The target is large ribosomal subunit protein bL21, from Bacteria candidate phyla.

Target sequence: MKYAVIVTGGKQYQVAEGETIKVEKLEGKPKKAVKFSDVLLVVSDKVRKIGTPKVAGASVTAEIVAQKKAKKIRVAKFRAKSRYRLVRGHRQNITELAIKKIT

Starting binder: GEYRYTPAPKEVMAKVLKEQSAAFREKTGKKNPKLWLEYRQAFAQLIKAIEQDDPAGVKRYNAKMEELERRQ

Folding the sequences together gives this model.
Amino acid sequence: MKYAVIVTGGKQYQVAEGETIKVEKLEGKPKKAVKFSDVLLVVSDKVRKIGTPKVAGASVTAEIVAQKKAKKIRVAKFRAKSRYRLVRGHRQNITELAIKKIT
Amino acid sequence: GEYRYTPAPKEVMAKVLKEQSAAFREKTGKKNPKLWLEYRQAFAQLIKAIEQDDPAGVKRYNAKMEELERRQ
């Protein structure tokens, strides 16, 4: 229905209202409200706002659901950015967010 | 994070525009072919502006498409 592309932690995420997403660590306890102002795109049935590079006045509000460590994953972006070696066995801190409103 | 003027990925924006253009054509193409032609011209200009990293063009032609969408 309504979705946006946001930036947090140097990464872009496509998010929809009511969706739960996993992002790189954010500080806070479950139920804490989080607001993202770095919005690159907002889309709905009647709306298309394209950032140049950010959509002025747009925001996405979310609520922290949980703080987790991800399952063991390889950090492919470190390799793609010419890192010296993969961080084996590393678990990234992950924040689960429930997307509440895209304005 | 690094600040750049690079917006959302061009592929995502192109997909959105193609989907919305198809919806506009389906609703308006037969009933108001002149409006559809205006929309298609603005769509082409918007795609060009996105590909050329032209933020002023993106803003201008997206606003034009929004105006045409209100008229359908």

Nothing here was measured: all structures and outcomes are computed predictions.

## Variant 1

Problem: Rate E2P, K18R, P55A and E66N together: are they predicted to help, hurt or be neutral?

Solution: They help, and this variant becomes the current lead. In helix 3, Glu66 only grazed target Arg48, whereas Asn66 hydrogen-bonds to its backbone and rests against target Val47. Ala55 keeps proline's contact with target Thr52, while positions 2 and 18 make no lasting contact before or after. The new hydrogen bond may contribute, but the whole binder also shifts, gaining and losing contacts along helix 1.

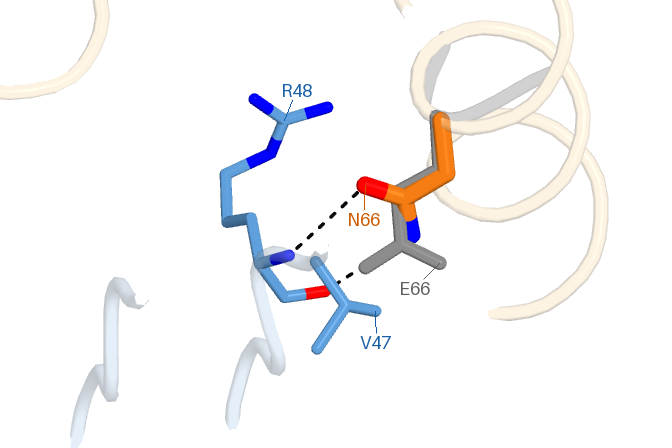
E66N beside target Val47 and Arg48, with the old binder overlaid on the new pose, the old side chain gray, the new one orange and target residues blue. Each close-up shows one of several predicted models, with close polar atoms joined by dashes; the discussion ignores those that don't recur across predictions.

## Variant 2

Problem: Do the helix 1 mutations P9A, V12I and K15R help or hurt predicted binding?

Solution: They help, and all are carried forward. Lys15 had no stable partner, but the longer Arg15 hydrogen-bonds to target Gln14. Ile12 keeps valine's packing on target Val5 while losing target Gln12, and position 9 remains at the fringe. The binder's N-terminal loop also engages target Gly51, Thr52 and Pro53. Any of these changes could contribute.

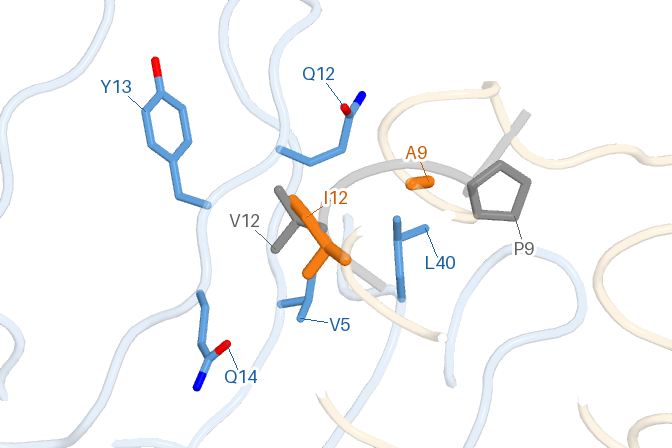
V12I and P9A near target Val5, Gln12, Gln14 and Leu40.

## Variant 3

Problem: Is the target predicted to be bound less tightly after Y3D, A9P, R15E and E69D?

Solution: Yes, less tightly. The ring of binder Tyr3 lay against target Thr52 and Pro53, and the small, charged Asp3 leaves them. Glu15 loses arginine's hydrogen bond to target Gln14. Pro9 stays marginal and Asp69 keeps the salt bridge to target Arg48, so positions 3 and 15 are the likelier causes.

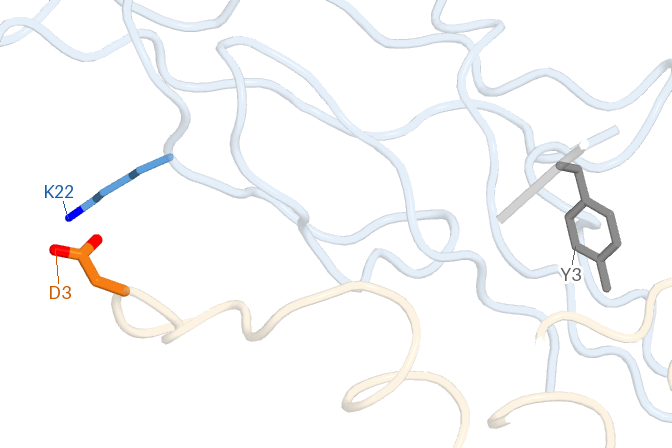
Y3D with target Lys22, the old binder overlaid on the new pose.

## Variant 4

Problem: Would a variant with V16T, L46N, V58L and N62G be expected to outcompete the current lead?

Solution: No, it would plausibly lose by a wide margin, and the model cannot place it reliably. In the lead, binder Val16 touches target Tyr3 and Leu41, while binder Leu46, Val58 and Asn62, from helices 2 and 3, gather around target Ile50. Threonine and asparagine bring polar groups into nonpolar contacts, and glycine cannot make Asn62's side-chain hydrogen bonds to target Arg48. The blame cannot be apportioned.

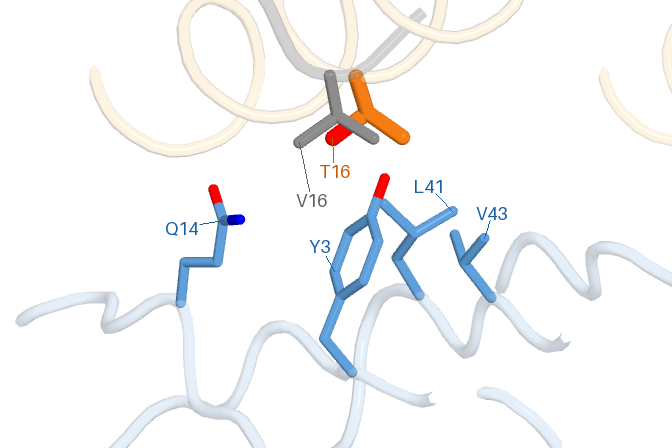
V16T, overlaid on the lead's pose, near target Tyr3, Gln14, Leu41 and Val43.

## Variant 5

Problem: Are M13Q and L17F, both in helix 1, likely to strengthen binding?

Solution: No, they are predicted to weaken it greatly, leaving no trustworthy binding position. Binder Met13 brushed target Ile50, and binder Leu17 leaned on target Arg48. Glutamine may be too polar for the first site, or phenylalanine too bulky for the second.

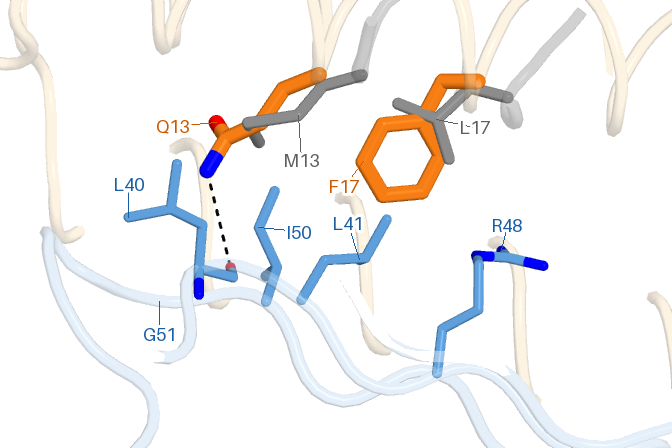
L17F and M13Q near target Leu40, Leu41, Arg48 and Ile50.

## Variant 6

Problem: Rate R15Y, L17Q, L46F and E69D: is the modelled effect helpful, harmful or neutral?

Solution: Very harmful, and the docking becomes uncertain. The mutations replace the binder arginine that bonded to target Gln14 and the leucines that touched target Arg48 and Ile50. Asp69 retained its salt bridge to target Arg48 in variant 3, so the other mutations look more suspect.

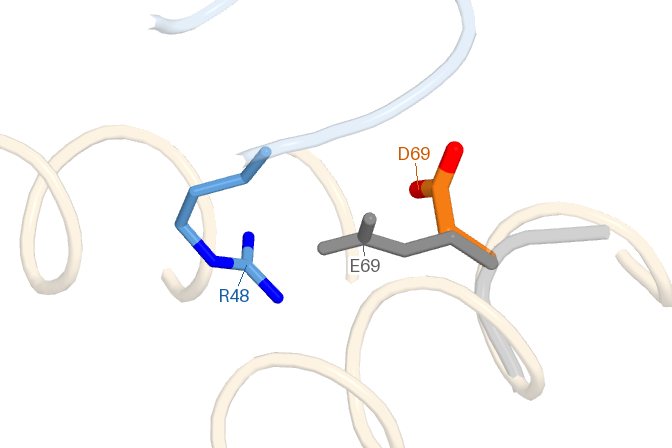
E69D, overlaid on the lead's pose, beside target Arg48.

## Variant 7

Problem: Do I12N, L17M, L46M and E69P help or hurt in the prediction?

Solution: They hurt badly, and no dependable complex emerges. Asparagine is a poor chemical match for target Val5, which binder Ile12 covered. Pro69 cannot form a salt bridge with target Arg48 and may distort helix 3. The methionines are milder replacements for the leucines on target Arg48 and Ile50, but their own effect is hidden.

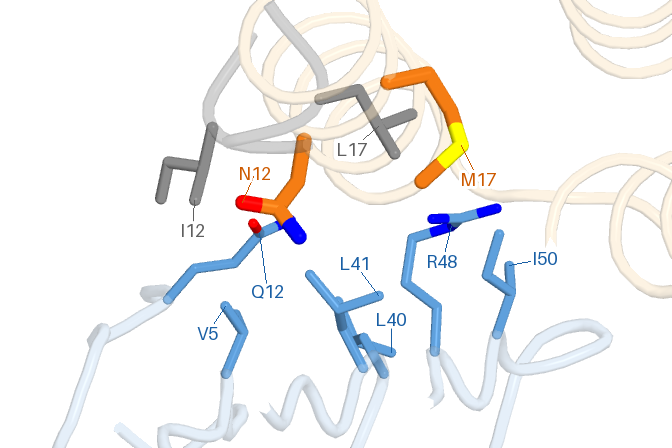
I12N and L17M near target Val5, Gln12, Arg48 and Ile50.

## Variant 8

Problem: Should we expect the target to be held less tightly after Y3L, Q20D and N66V?

Solution: Yes, predicted binding weakens. Binder Leu3 still touches target Thr52 and Pro53. Asp20 trades glutamine's hydrogen bond to target Arg48 for a salt bridge, bonds to target Tyr3 and gives up packing on target Val43. Val66 loses asparagine's hydrogen bonds to target Arg48 and its contact with target Val47. The added charge pair apparently does not offset the other changes.

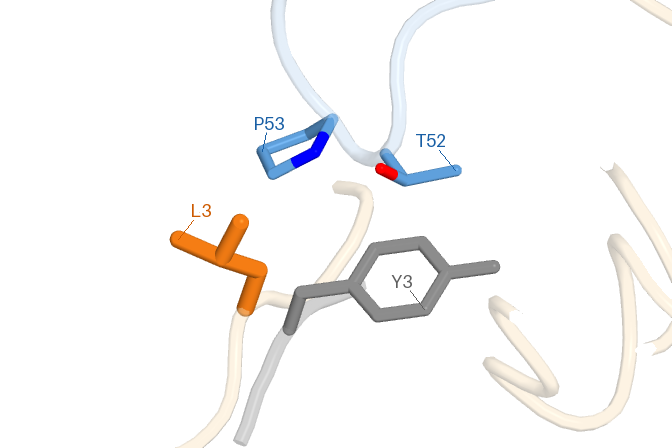
Y3L beside target Thr52 and Pro53.

## Variant 9

Problem: Would the A55R and V58L variant be predicted to outcompete the current lead?

Solution: No, it would plausibly lose. Binder Ala55 and Val58, in helix 3, both sat against target Thr52. Their larger replacements leave it, with Arg55 moving to target Pro53 and Leu58 keeping only target Ile50. The binder shifts, and helix 1 loses contacts with target Val5 and Gln14. This suggests limited room beside target Thr52.

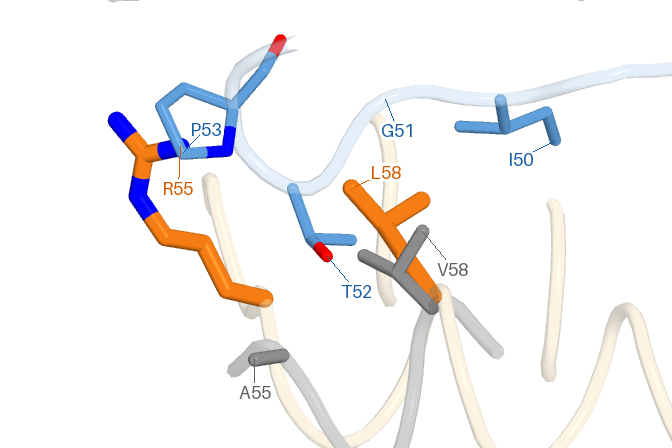
V58L and A55R near target Ile50, Gly51, Thr52 and Pro53.

## Variant 10

Problem: Are Y3F and V16I likely to strengthen binding?

Solution: Yes, the predicted gain is large, and this becomes the current lead. Binder Phe3 keeps the loop's contacts with target Thr52 and Pro53, and Ile16 keeps those of helix 1 with target Tyr3 and Leu41. Binder Tyr5, Ala9 and Met13 now close against target Leu40. Dropping a hydroxyl and adding a carbon may improve the nonpolar fit, though neither mutation is tested alone.

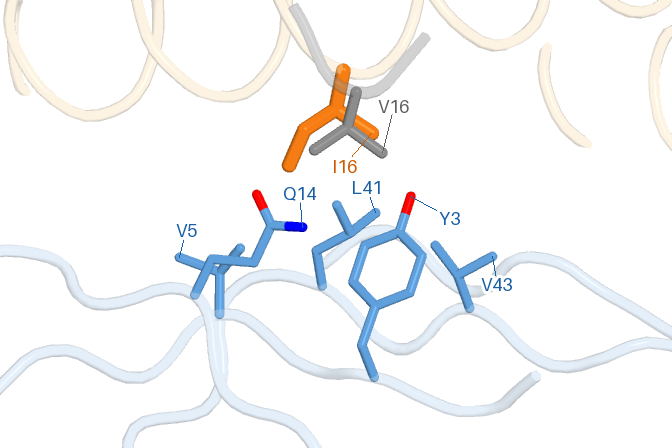
V16I among target Tyr3, Val5, Gln14, Leu41 and Val43.

## Variant 11

Problem: Rate A9Y with V58A: predicted to help, hurt or do neither?

Solution: They hurt substantially. Binder Tyr9 keeps alanine's contact with target Leu40 and adds a hydrogen bond to the backbone of target Gly51, but binder Tyr5 and Met13 lose their hold on that leucine. Ala58 no longer reaches target Ile50 or Thr52. Crowding at one site and a gap at the other could both matter.

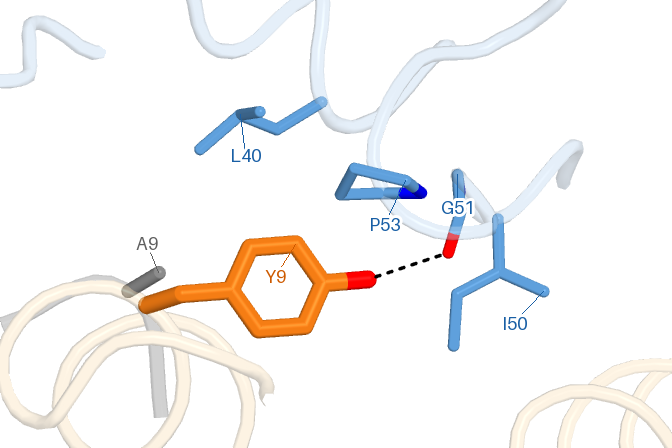
A9Y near target Leu40, Ile50, Gly51 and Pro53.

## Variant 12

Problem: Do I16Y, L46F, M65Q and E69F help or hurt modelled binding?

Solution: They hurt severely, and the binder's placement is unresolved. Rings replace binder Ile16 and Leu46, possibly overfilling the spaces beside target Leu41 and Ile50. In helix 3, Met65 packed against target Arg48 and Glu69 paired with its charge; Gln65 is more polar, and Phe69 has no charge to offer.

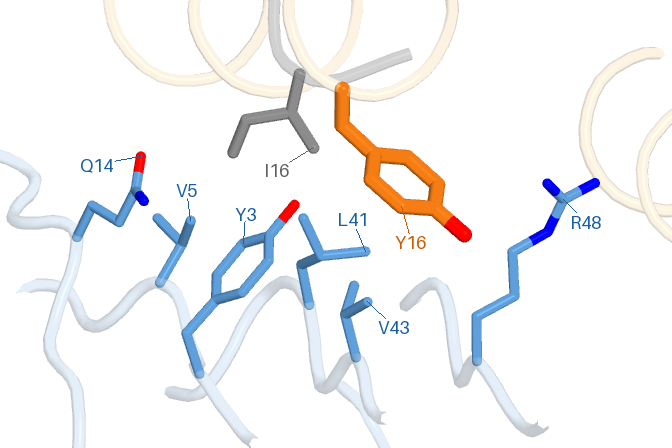
I16Y among target Tyr3, Val5, Gln14, Leu41, Val43 and Arg48.

## Variant 13

Problem: Will predicted binding be looser after Y5M and M65W?

Solution: Yes, much looser. Binder Met5 keeps target Leu40 and adds target Pro53, but loses tyrosine's hydrogen bond to the backbone of target Gly51. Binder Phe3 slides off target Thr52, so that bond may help position the loop. Trp65 still touches target Arg48, though its bulk could explain why binder Asn66 leaves target Val47.

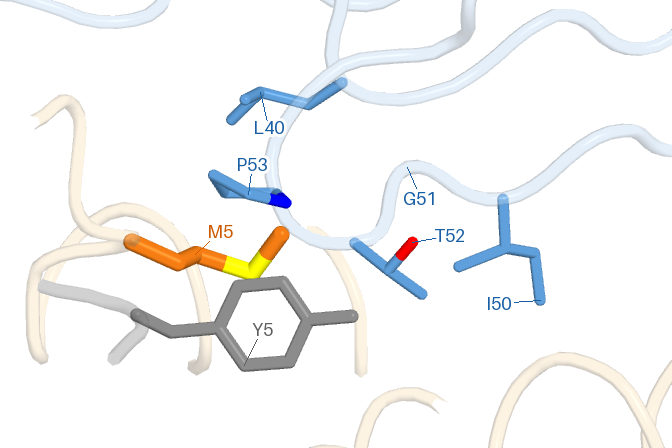
Y5M near target Leu40, Gly51, Thr52 and Pro53.

## Variant 14

Problem: Would a binder carrying F3L, V58A and M65R be expected to beat the current lead?

Solution: No, it would plausibly fall far behind, and its docking is unreliable. Binder Phe3 and Val58 both covered target Thr52, and both become smaller. Arg65 puts a positive charge where methionine touched target Arg48, which may cause repulsion.

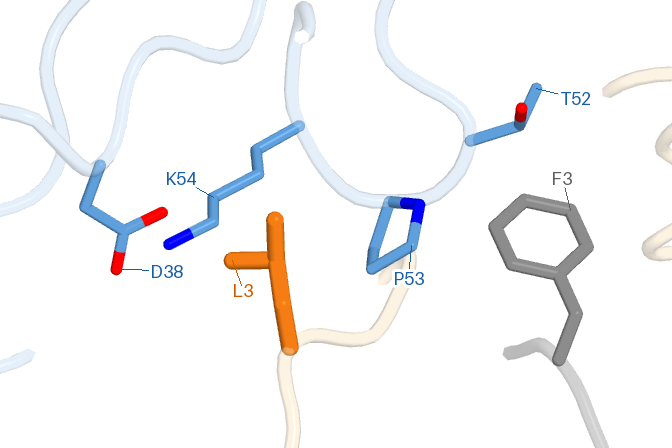
F3L, overlaid on the lead's pose, near target Thr52, Pro53 and Lys54.

## Variant 15

Problem: Are I16K, A55L, N62Q and E69W likely to strengthen binding?

Solution: No, a steep decline is predicted, with no convincing arrangement. Binder Lys16 brings charge to the nonpolar contact with target Tyr3 and Leu41, and Leu55 adds bulk by target Thr52. Around target Arg48, Gln62 lengthens a hydrogen-bonding side chain and Trp69 removes the salt bridge. Any of these could be responsible.

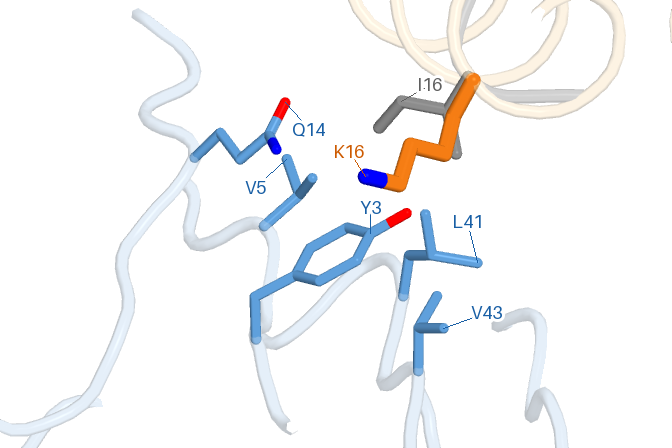
I16K, overlaid on the lead's pose, near target Tyr3, Val5, Leu41 and Val43.

## Variant 16

Problem: Rate M13L with L37R: does the prediction call them helpful, harmful or neutral?

Solution: Helpful, and both join the current lead. Binder Met13 packed only against target Leu40, while the branched Leu13 also meets target Leu41 and Ile50. Binder Leu17 gains contact with target Ile50 too. Position 37, in helix 2, stays clear of the target, so Leu13 is the more plausible cause, although Arg37 could act indirectly.

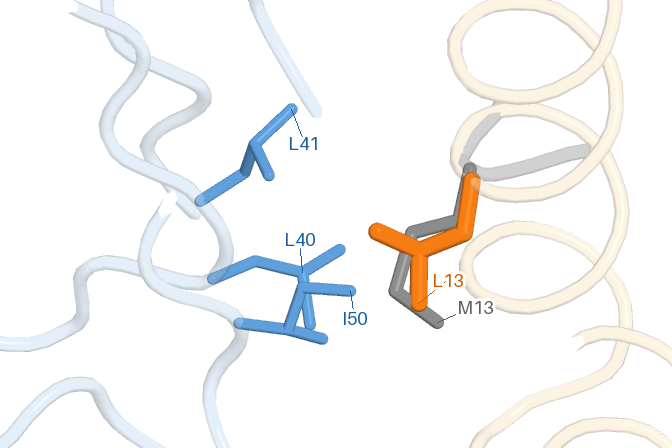
M13L among target Leu40, Leu41 and Ile50.

## Variant 17

Problem: Are I16Q and N62S predicted to help or hurt?

Solution: They hurt greatly. Binder Gln16 keeps isoleucine's packing partners and adds hydrogen bonds to target Tyr3 and Gln14. The shorter Ser62 still touches target Ile50 but loses asparagine's bonds to the backbone and side chain of target Arg48. The new bonds apparently cannot repay that loss and the cost of taking a polar amide out of water.

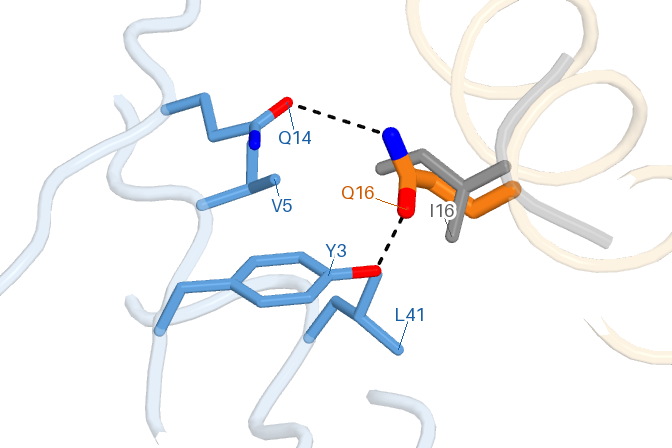
I16Q among target Tyr3, Val5, Gln14 and Leu41.

## Variant 18

Problem: Is the target expected to be bound less tightly after A9R and L13Q?

Solution: Yes, far less tightly in the model. Binder Arg9 keeps target Leu40 and reaches target Pro53, while binder Phe3 loses target Thr52. Gln13 exchanges leucine's nonpolar packing for hydrogen bonds to the backbones of target Leu40 and Gly51. Together with variant 5, this suggests that position 13 prefers a hydrophobic side chain.

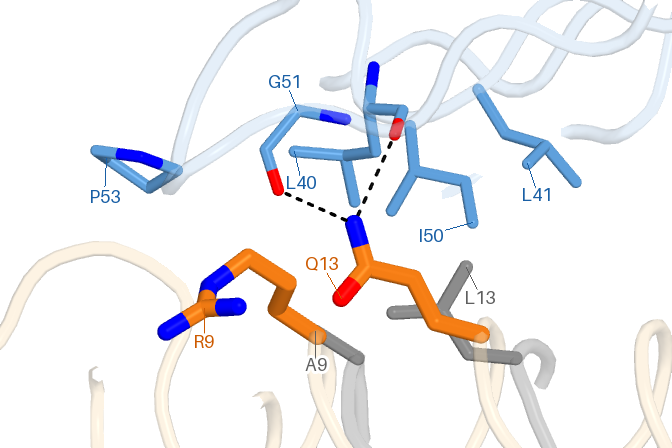
L13Q and A9R near target Leu40, Leu41, Ile50, Gly51 and Pro53.

## What the target wants

Variant 16 is the best design overall, combining its own mutations with those of variants 1, 2 and 10. It has a confidently modelled interface and is predicted to bind far better than the starting binder.

Final binder: GPFRYTPAAKEILARILREQSAAFREKTGKKNPKLWREYRQAFAQLIKAIEQDDAAGVKRYNAKMNELERRQ

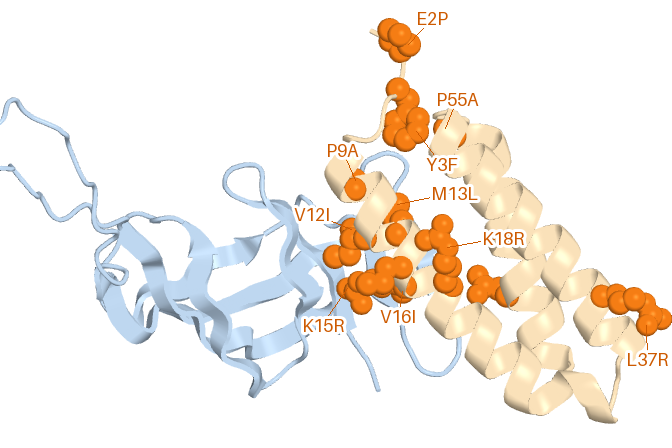
The final complex, with the target pale blue, the binder pale orange and side chains that differ from the start as orange spheres.

The predictions favor medium-sized aliphatic side chains over the target's strands: binder Ile12 on target Val5, Leu13 on target Leu40, Leu41 and Ile50, and Ile16 on target Tyr3 and Leu41. Binder Leu17, Leu46 and Val58 complete the cover of target Ile50, while alanine suits binder positions 9 and 55. In the binder's loop, Phe3 lies on target Thr52 and Pro53, and Tyr5 bonds to the backbone of target Gly51.

Polar contacts center on target Arg48, with hydrogen bonds from binder Gln20, Asn62 and Asn66, a salt bridge from Glu69 and packing from Met65. Binder Arg15 adds a bond to target Gln14.

Because mutations came in groups, these preferences are inferences. The predictions argue against polar residues at binder positions 12, 13 and 16, bulk at 9 and 55, resizing Val58, and dismantling the bonds to target Arg48. Extra hydrogen bonds do not appear to make up for lost nonpolar packing.